A leucine sits beside acidic residues on a short helix in the POTRA domain of FtsQ, a cell division protein from Corynebacterium glutamicum. This domain is our target, and the binder is a nanobody.

The target sequence: LKVGNIEVTGATRTDPDQVLEVSGIVEGENLFRVDATAAGQNIVELPWVKSVTVNRALPSTITVELTER

The starting nanobody: QVQLQESGGGLVQAGGSLRLSCAASGTISNIDLMGWYRQAPGKEREFVATISRRGITKYADSVKGRFTISRDNAKNTVYLQMNSLKPEDTAVYYCAVRWALRGPPVSVTAYWGQGTQVTVSS

Predicted complex (target, then binder):
Amino acid sequence: LKVGNIEVTGATRTDPDQVLEVSGIVEGENLFRVDATAAGQNIVELPWVKSVTVNRALPSTITVELTER
Amino acid sequence: QVQLQESGGGLVQAGGSLRLSCAASGTISNIDLMGWYRQAPGKEREFVATISRRGITKYADSVKGRFTISRDNAKNTVYLQMNSLKPEDTAVYYCAVRWALRGPPVSVTAYWGQGTQVTVSS
Repeated sequence: LKVGNIEVTGATRTDPDQVLEVSGIVEGENLFRVDATAAGQNIVELPWVKSVTVNRALPSTITVELTER
Repeated sequence: QVQLQESGGGLVQAGGSLRLSCAASGTISNIDLMGWYRQAPGKEREFVATISRRGITKYADSVKGRFTISRDNAKNTVYLQMNSLKPEDTAVYYCAVRWALRGPPVSVTAYWGQGTQVTVSS
């Protein structure tokens, strides 16, 4: 299974392109080799991010759900 | 609509170098990620390298130290400098671009080029 899509929710003050950039997640990599914990740790460092959840939604989607301050 | 123009493939001897280029044009304003993937005969398409708009790079383990990805944001063009080529690098190389689609949720999708053949002879 490979990453085919990445969905970001909760990014109103935070630039969703910056979320994607710091996540390190790329399309076409093995879905289960994605380090969701590392991605979340990078995203939560963004200024307006209070919390983030990075999940796999089979068969091919990574979801990034963030809450802003 | 996005149009991808790939170039730079060809035949080269082992140890040699090639530079791939891919220019993206069309009605998109914010290409987030540009990259290269490859598919050898009888194998699945695999990730090779990507570069973000701000220059963050990621490489497959098999090409680290030998390949360098770069991009020119003004031209929406991504490059792959391939050095120290090995017969195992023989594949069709595909350019890919990604951008964010507006809306809740924000999502991304990728467009793929038609591919360019790279053949490395021993």

Residues are numbered sequentially along each chain, not by an antibody scheme. Every structure and binding outcome here is predicted by computer, not measured. In each round, a script makes one or two swaps in the parent, the best design so far. The starting nanobody has no reliable pose on the target, so its contacts are unknown.

## Round 1: Lys58Tyr

Does Lys58Tyr, in the binder's CDR2 loop, make it stick better? No, predicted binding gets worse. An aromatic ring replaces a flexible positive side chain, but without a reliable pose for either design, contacts cannot explain the drop.

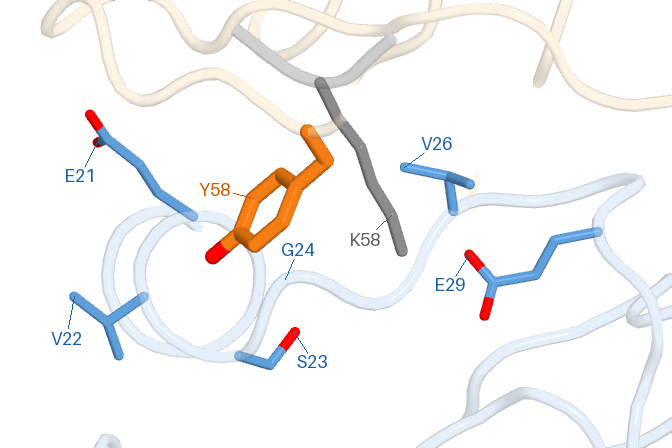
Lys58Tyr with target Glu21, Gly24, Val26 and Glu29, showing the old side chain in gray, the new one in orange and target residues in blue. These views use one predicted model apiece and draw its polar contacts as dashes; the text goes by what most predictions agree on, which may be fewer bonds.

## Round 2: Lys58Val and Pro105Ser

Do Lys58Val in CDR2 and Pro105Ser in CDR3 together raise binding? They don't; they are predicted to lower it. The pose remains uncertain, and neither swap can be singled out.

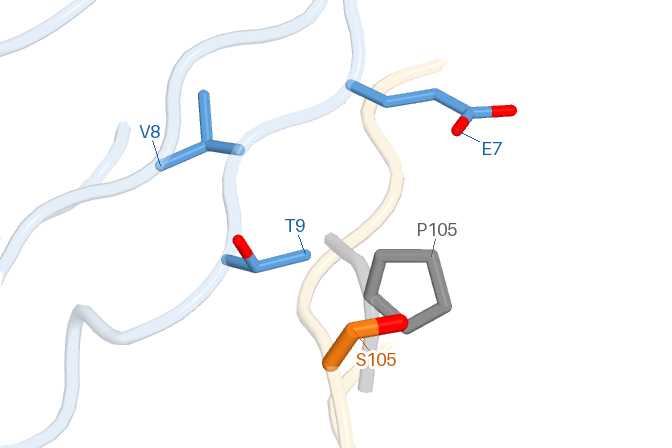
Pro105Ser with target Glu7, Val8 and Thr9.

## Round 3: Lys58Asn

If we try the small, polar Lys58Asn, does the binder hold on any differently? Yes, it is predicted to lose hold, again with no settled pose. Every replacement so far removes the lysine's positive charge, which may be useful against this acidic target.

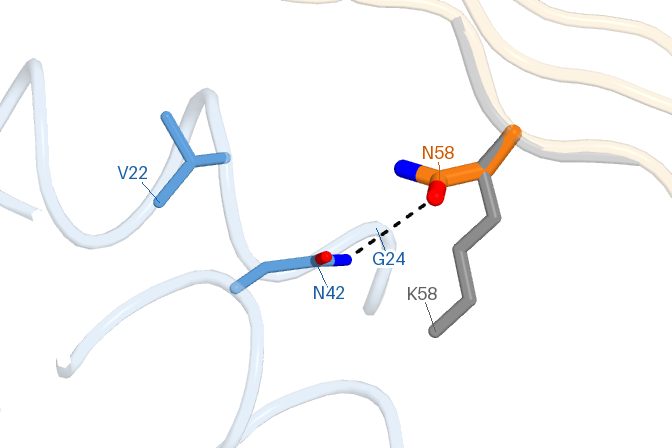
Lys58Asn with target Val22, Gly24 and Asn42, the old binder laid onto the new pose.

## Round 4: Ser52His

Does Ser52His, which puts a ring in place of a small CDR2 side chain, do anything to binding? Yes, it weakens predicted binding. Histidine may be too bulky, though no dependable pose is available to check.

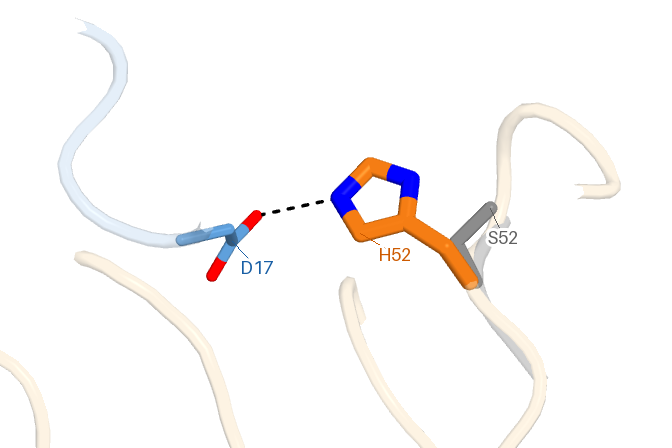
Ser52His with target Asp17, the old binder laid onto the new pose.

## Round 5: Asp32Phe

Does Asp32Phe, trading an acid for an aromatic ring in CDR1, help the binder stick? No, predicted binding stays roughly where it was. The pose is still unresolved, and the starting design remains the parent.

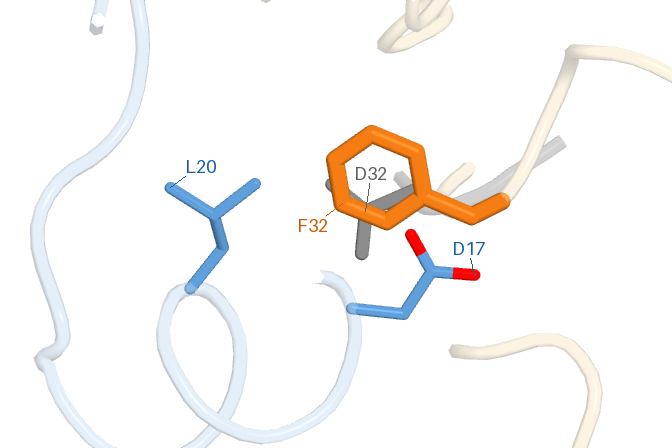
Asp32Phe with target Asp17 and Leu20.

## Round 6: Val108Thr

Does Val108Thr, which changes a methyl group to a hydroxyl in CDR3, raise binding? It does, by a large predicted margin, and a confident pose appears. Thr108 pairs backbone to backbone with target Ile6 and makes a further hydrogen bond to that residue's backbone. It also rests against target Leu20 and hydrogen-bonds to Glu27.

Threonine keeps valine's branched, strand-friendly shape while adding a polar group, which probably anchors CDR3 along the target's strand. This design becomes the parent.

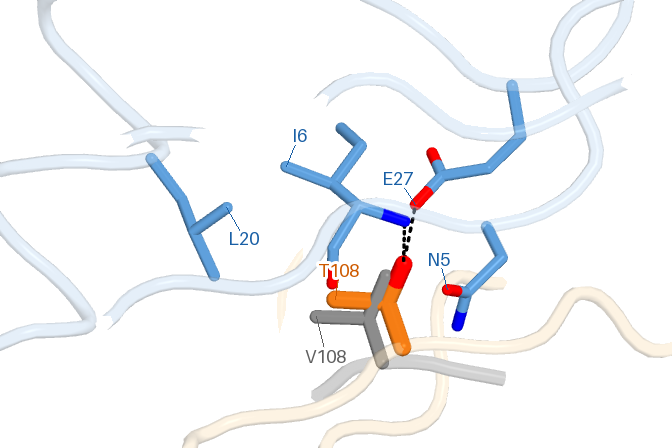
Val108Thr with target Asn5, Ile6, Leu20 and Glu27.

## Round 7: Asp32Glu

The binder's Asp32 now lies near target Asp17, a like charge. With the longer Asp32Glu, does the binder hold on differently? Yes, its predicted hold is far weaker. Glu32 touches target Asp17 and brings its charge close to Glu21 as well, so the extra reach probably adds repulsion.

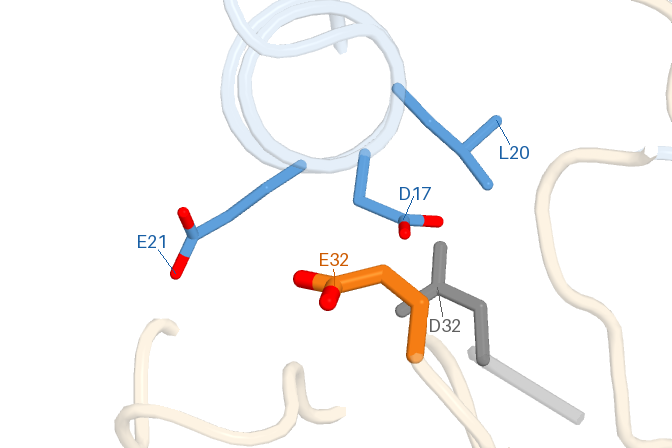
Asp32Glu with target Asp17, Leu20 and Glu21.

## Round 8: Val106Ser and Ala110Gly

In CDR3, Val106 pairs its backbone with target Val8 and leans on Pro16, while Ala110 touches target Glu27. Do Val106Ser and Ala110Gly do anything to binding? Yes, predicted binding falls sharply, and the pose becomes unreliable. Both swaps remove nonpolar surface and may loosen the loop, but their effects cannot be separated.

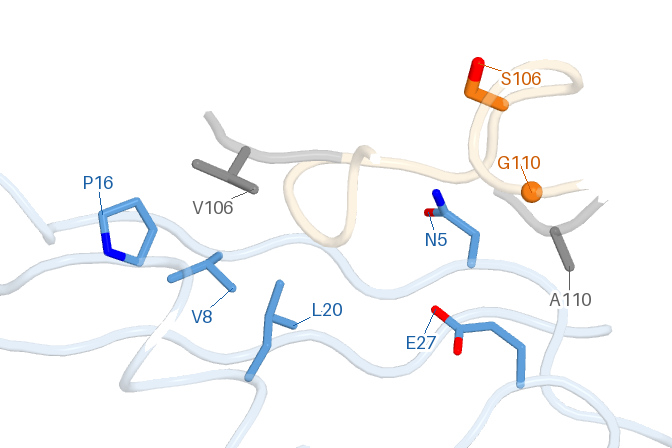
Val106Ser and Ala110Gly with target Val8, Pro16 and Glu27, the variant laid onto the earlier design's pose.

## Round 9: Ala100Leu and Pro105Val

Also in CDR3, Ala100 has no lasting contact, and Pro105 rests on target Thr9. Do Ala100Leu and Pro105Val make the binder stick better? Yes, predicted binding improves. Leu100 reaches target Leu20, Val105 lies against Glu7 and Thr9, and the binder's Thr108 now also nestles against target Ile6.

Leucine plausibly covers exposed nonpolar surface, while valine suits a strand better than proline does. Either or both could be responsible, and both pass into the new parent.

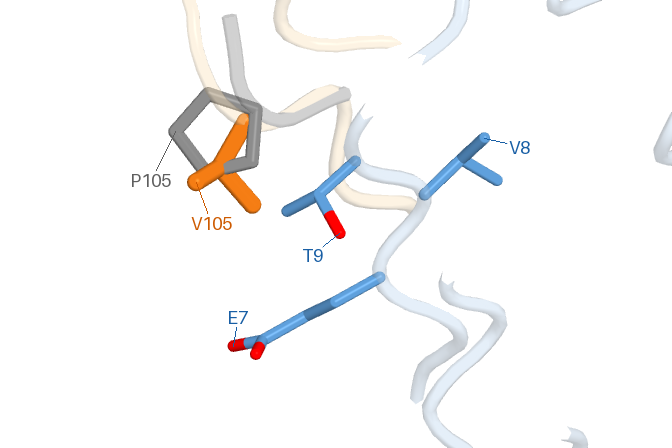
Pro105Val with target Glu7, Val8 and Thr9.

## Round 10: Arg54Lys and Val106Ile

Arg54 in CDR2 forms salt bridges with target Asp15 and Glu21, and Val106 still meets target Val8 and Pro16. Do the conservative swaps Arg54Lys and Val106Ile raise binding? They don't; the prediction is far worse.

Ile106 keeps valine's contacts, but Lys54 only grazes target Asp15. The binder's Ser52 and Thr108 also lose some packing, and new framework contacts with target Val26 and Arg33 do not compensate. The lost salt bridges suggest that arginine's broad charged tip matters, although the extra bulk at 106 could contribute.

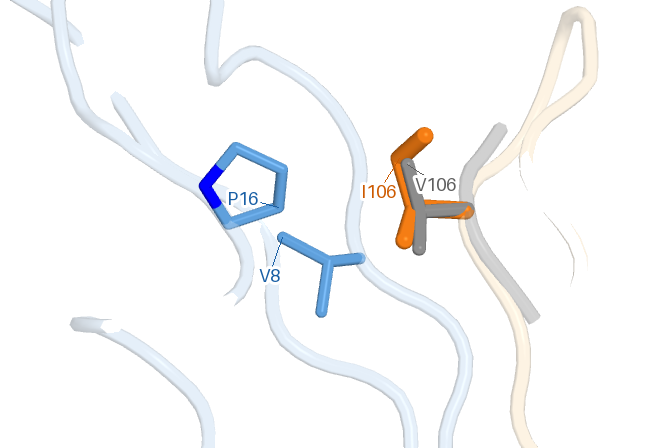
Val106Ile with target Val8 and Pro16.

## Round 11: Ser52Gly and Ser107Gly

The binder's Ser52 touches and hydrogen-bonds to target Glu21, while Ser107 in CDR3 just brushes target Asn5, Ile6 and Glu7. With Ser52Gly and Ser107Gly, does the binder hold on differently? Yes, it is predicted to lose much of its hold, and no clear pose survives. The missing hydroxyl at 52, the added flexibility of the glycines, or both may be to blame.

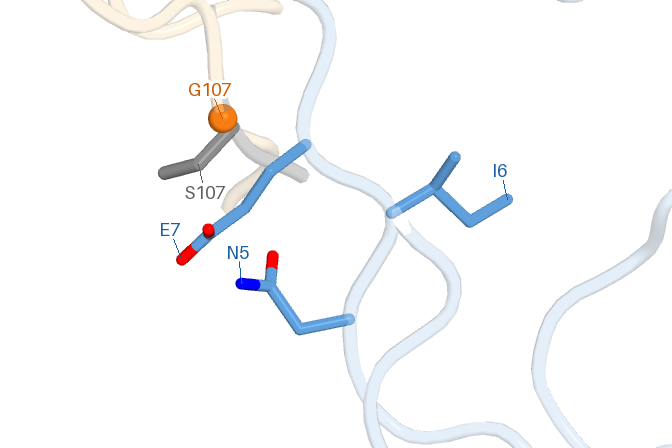
Ser107Gly with target Asn5, Ile6 and Glu7.

## Round 12: Lys58Asn and Arg98Tyr

The binder's Lys58 hydrogen-bonds to the backbone of target Gly24. Arg98, in CDR3, lies against target Leu20 and Glu27, forms a salt bridge with that glutamate and hydrogen-bonds to the backbone of Ile25. Do Lys58Asn and Arg98Tyr affect binding at all?

Yes, they greatly weaken predicted binding, leaving no trustworthy pose. Removing two positive charges beside an acidic loop is a likely cause. Lys58Asn was already unfavorable in the starting design, so the tyrosine cannot be assigned the whole loss.

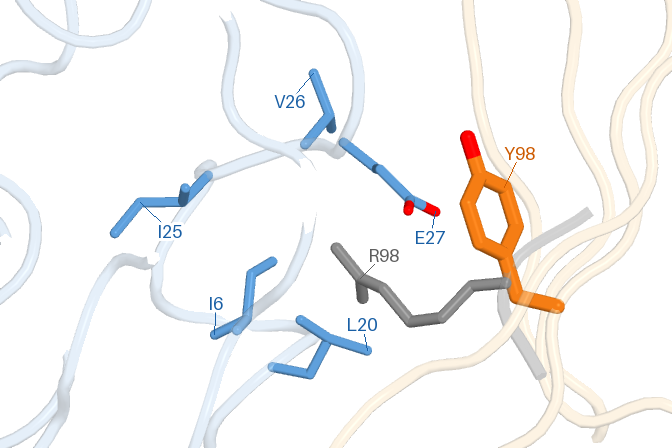
Arg98Tyr with target Leu20, Ile25, Val26 and Glu27.

## Round 13: Thr108Leu

The binder's Thr108 hydrogen-bonds to target Ile6 and Glu27 and fits against Ile6 and Leu20. Does the larger, nonpolar Thr108Leu make it stick better? No, predicted binding is much worse, and the pose is uncertain again. Both valine and leucine lack the hydroxyl and fare poorly, which suggests that nonpolar packing alone is not enough here.

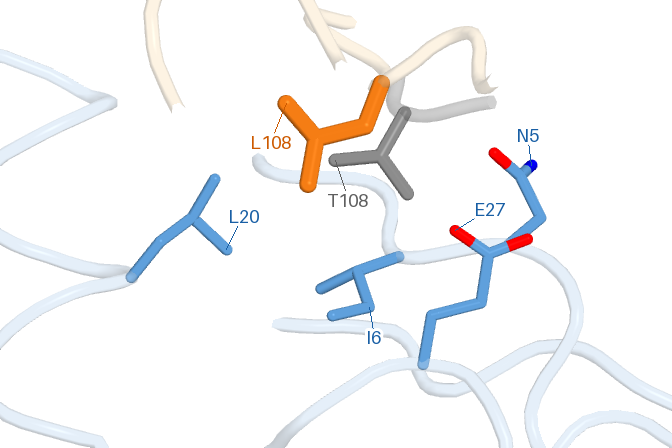
Thr108Leu with target Asn5, Ile6, Leu20 and Glu27.

## Round 14: Asp32Asn

The binder's Asp32 still sits close to the negative charge of target Asp17. Does Asp32Asn raise binding? It does, according to the prediction. Asn32 hydrogen-bonds to the backbone of target Asp17 and touches Leu20, though the binder's Arg98 gives up its own contact with that leucine.

The amide probably relieves repulsion and supplies a hydrogen-bond donor with almost no change in size. This design is the new parent.

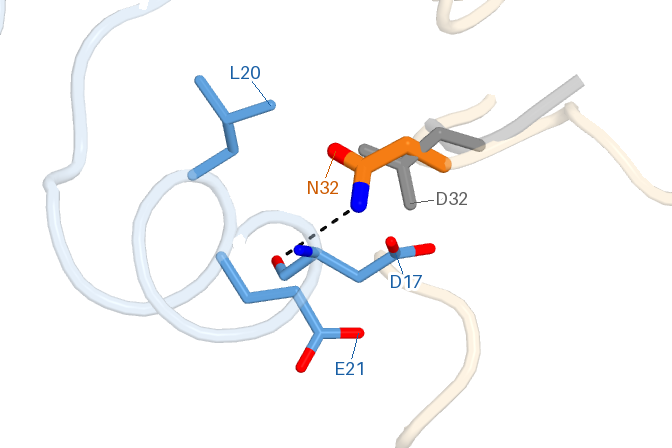
Asp32Asn with target Asp17, Leu20 and Glu21.

## Round 15: Asn32Trp

If Asn32Trp replaces that amide, which meets target Asp17 and Leu20, does the binder hold on differently? Yes, its predicted grip is far weaker. Trp32 touches target Leu20 but loses the hydrogen bond. Elsewhere, the binder's Leu100 leaves target Leu20, Arg98 loses its bond to Ile25, and Arg102 loses a salt bridge with Asp17. Although Thr108 gains a backbone bond to target Asn5, the large ring seems to displace its neighbors.

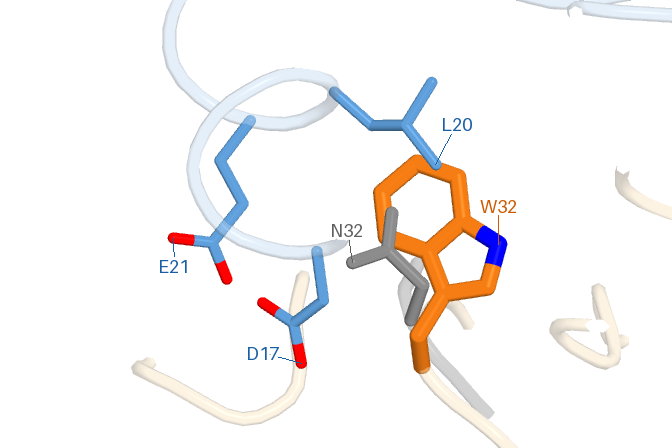
Asn32Trp with target Asp17, Leu20 and Glu21.

## Round 16: Asn32Asp and Leu100Gly

The binder's Asn32 and Leu100 both contact target Asp17 and Leu20. Do Asn32Asp and Leu100Gly do anything to binding? Yes, they weaken it greatly in the prediction. Asp32 again faces a like charge, and Gly100 makes no lasting contact. The binder's Arg98 and Ala110 regain some packing, while Lys58 slips off target Val26. Round 14 implicates the acid, and losing the leucine probably adds to the cost.

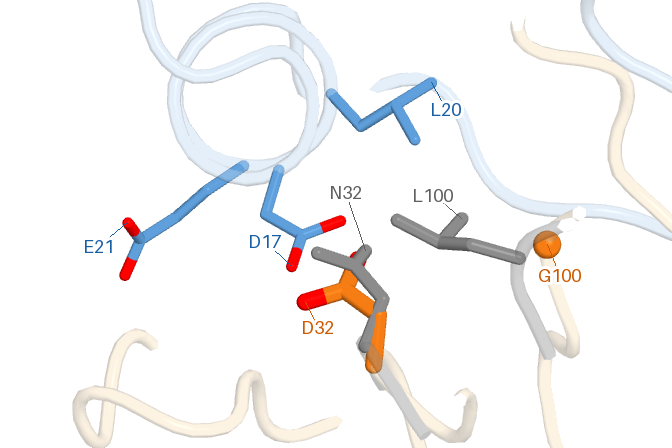
Asn32Asp and Leu100Gly with target Asp17, Leu20 and Glu21.

## Round 17: Asn32Arg

The binder's Asn32 bonds to the backbone of an acidic residue, target Asp17. Does the positively charged Asn32Arg make it stick better? No, predicted binding is far worse.

Arg32 does form a salt bridge with target Asp17 and touches Leu20, but the backbone bond is gone. Much as with tryptophan, the binder's Leu100 leaves target Leu20, here for Pro16, and Arg98 loses Ile25 while Thr108 gains Asn5. Framework Glu44 also loses its salt bridge with target Lys2. Fit appears to matter more here than opposite charge.

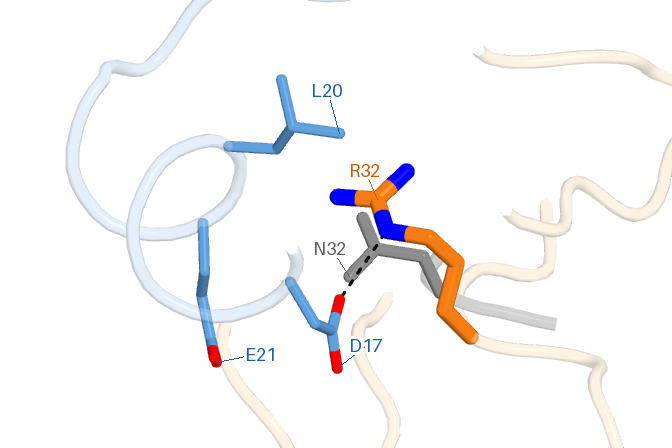
Asn32Arg with target Asp17, Leu20 and Glu21.

## Round 18: Thr109Ile and Ala110Gln

In the current parent, neither Thr109 nor Ala110 in CDR3 keeps a steady contact with the target. Do Thr109Ile and Ala110Gln raise binding? They do, in the prediction. Gln110 lies against target Glu27, while Ile109 still has no consistent partner. Glutamine's neutral reach may help, or isoleucine may steady the loop. Neither is tested alone, and both are carried forward.

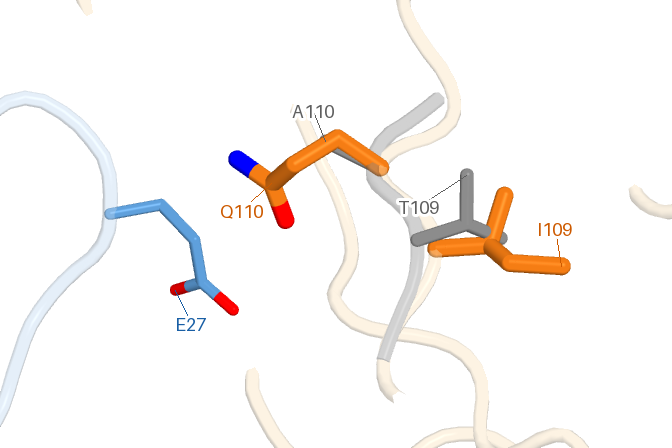
Thr109Ile and Ala110Gln with target Glu27.

## Round 19: Gln110Asp

The binder's Gln110 rests on target Glu27. With Gln110Asp, does the binder hold on differently? Yes, it is predicted to lose some hold. Asp110 still touches that glutamate but sets a negative charge beside it, so repulsion is the likely reason.

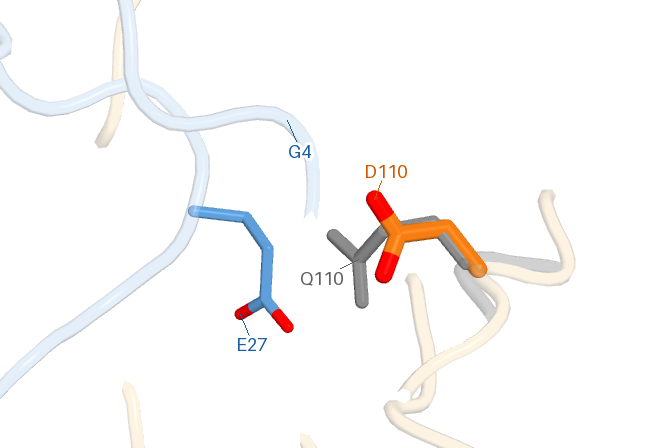
Gln110Asp with target Gly4 and Glu27.

## What the predictions favor

The best design comes from round 18 and carries Asp32Asn, Ala100Leu, Pro105Val, Val108Thr, Thr109Ile and Ala110Gln. It has a confident modeled interface and is predicted to bind far better than the start.

Its sequence: QVQLQESGGGLVQAGGSLRLSCAASGTISNINLMGWYRQAPGKEREFVATISRRGITKYADSVKGRFTISRDNAKNTVYLQMNSLKPEDTAVYYCAVRWLLRGPVVSTIQYWGQGTQVTVSS

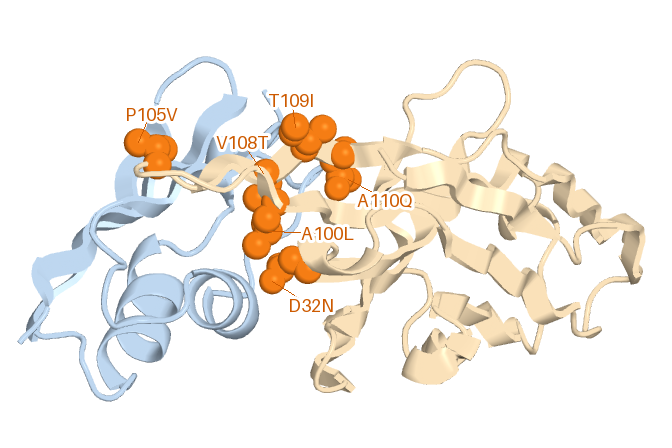
The final complex, with the target in pale blue, the binder in pale orange and side chains that differ from the start as orange spheres.

Along the target's strand, the predictions favor compact, branched side chains in CDR3. The binder's Val106 and Thr108 pair with the backbones of target Val8 and Ile6, with Val105 packed alongside. The hydroxyl at 108 has the clearest support.

At the target's helix, they favor a small neutral amide at binder position 32, with Leu100 covering target Leu20. The binder's Arg102 meets target Asp17, while Ser52 and Arg54 engage Glu21.

At the target's loop, they favor long positive side chains, with binder Arg98 meeting Glu27 and Lys58 meeting Glu29, and a neutral residue such as glutamine at 110. The binder's Phe47 and Thr50 cover target Val26, and Glu44 pairs with Lys2, though these positions are untested.

The predictions argue against acids at binder positions 32 and 110, large side chains at 32 even when the charge is complementary, and purely nonpolar residues at 108. Paired swaps also caution against introducing glycines at the interface or replacing the arginines that reach the target's acids.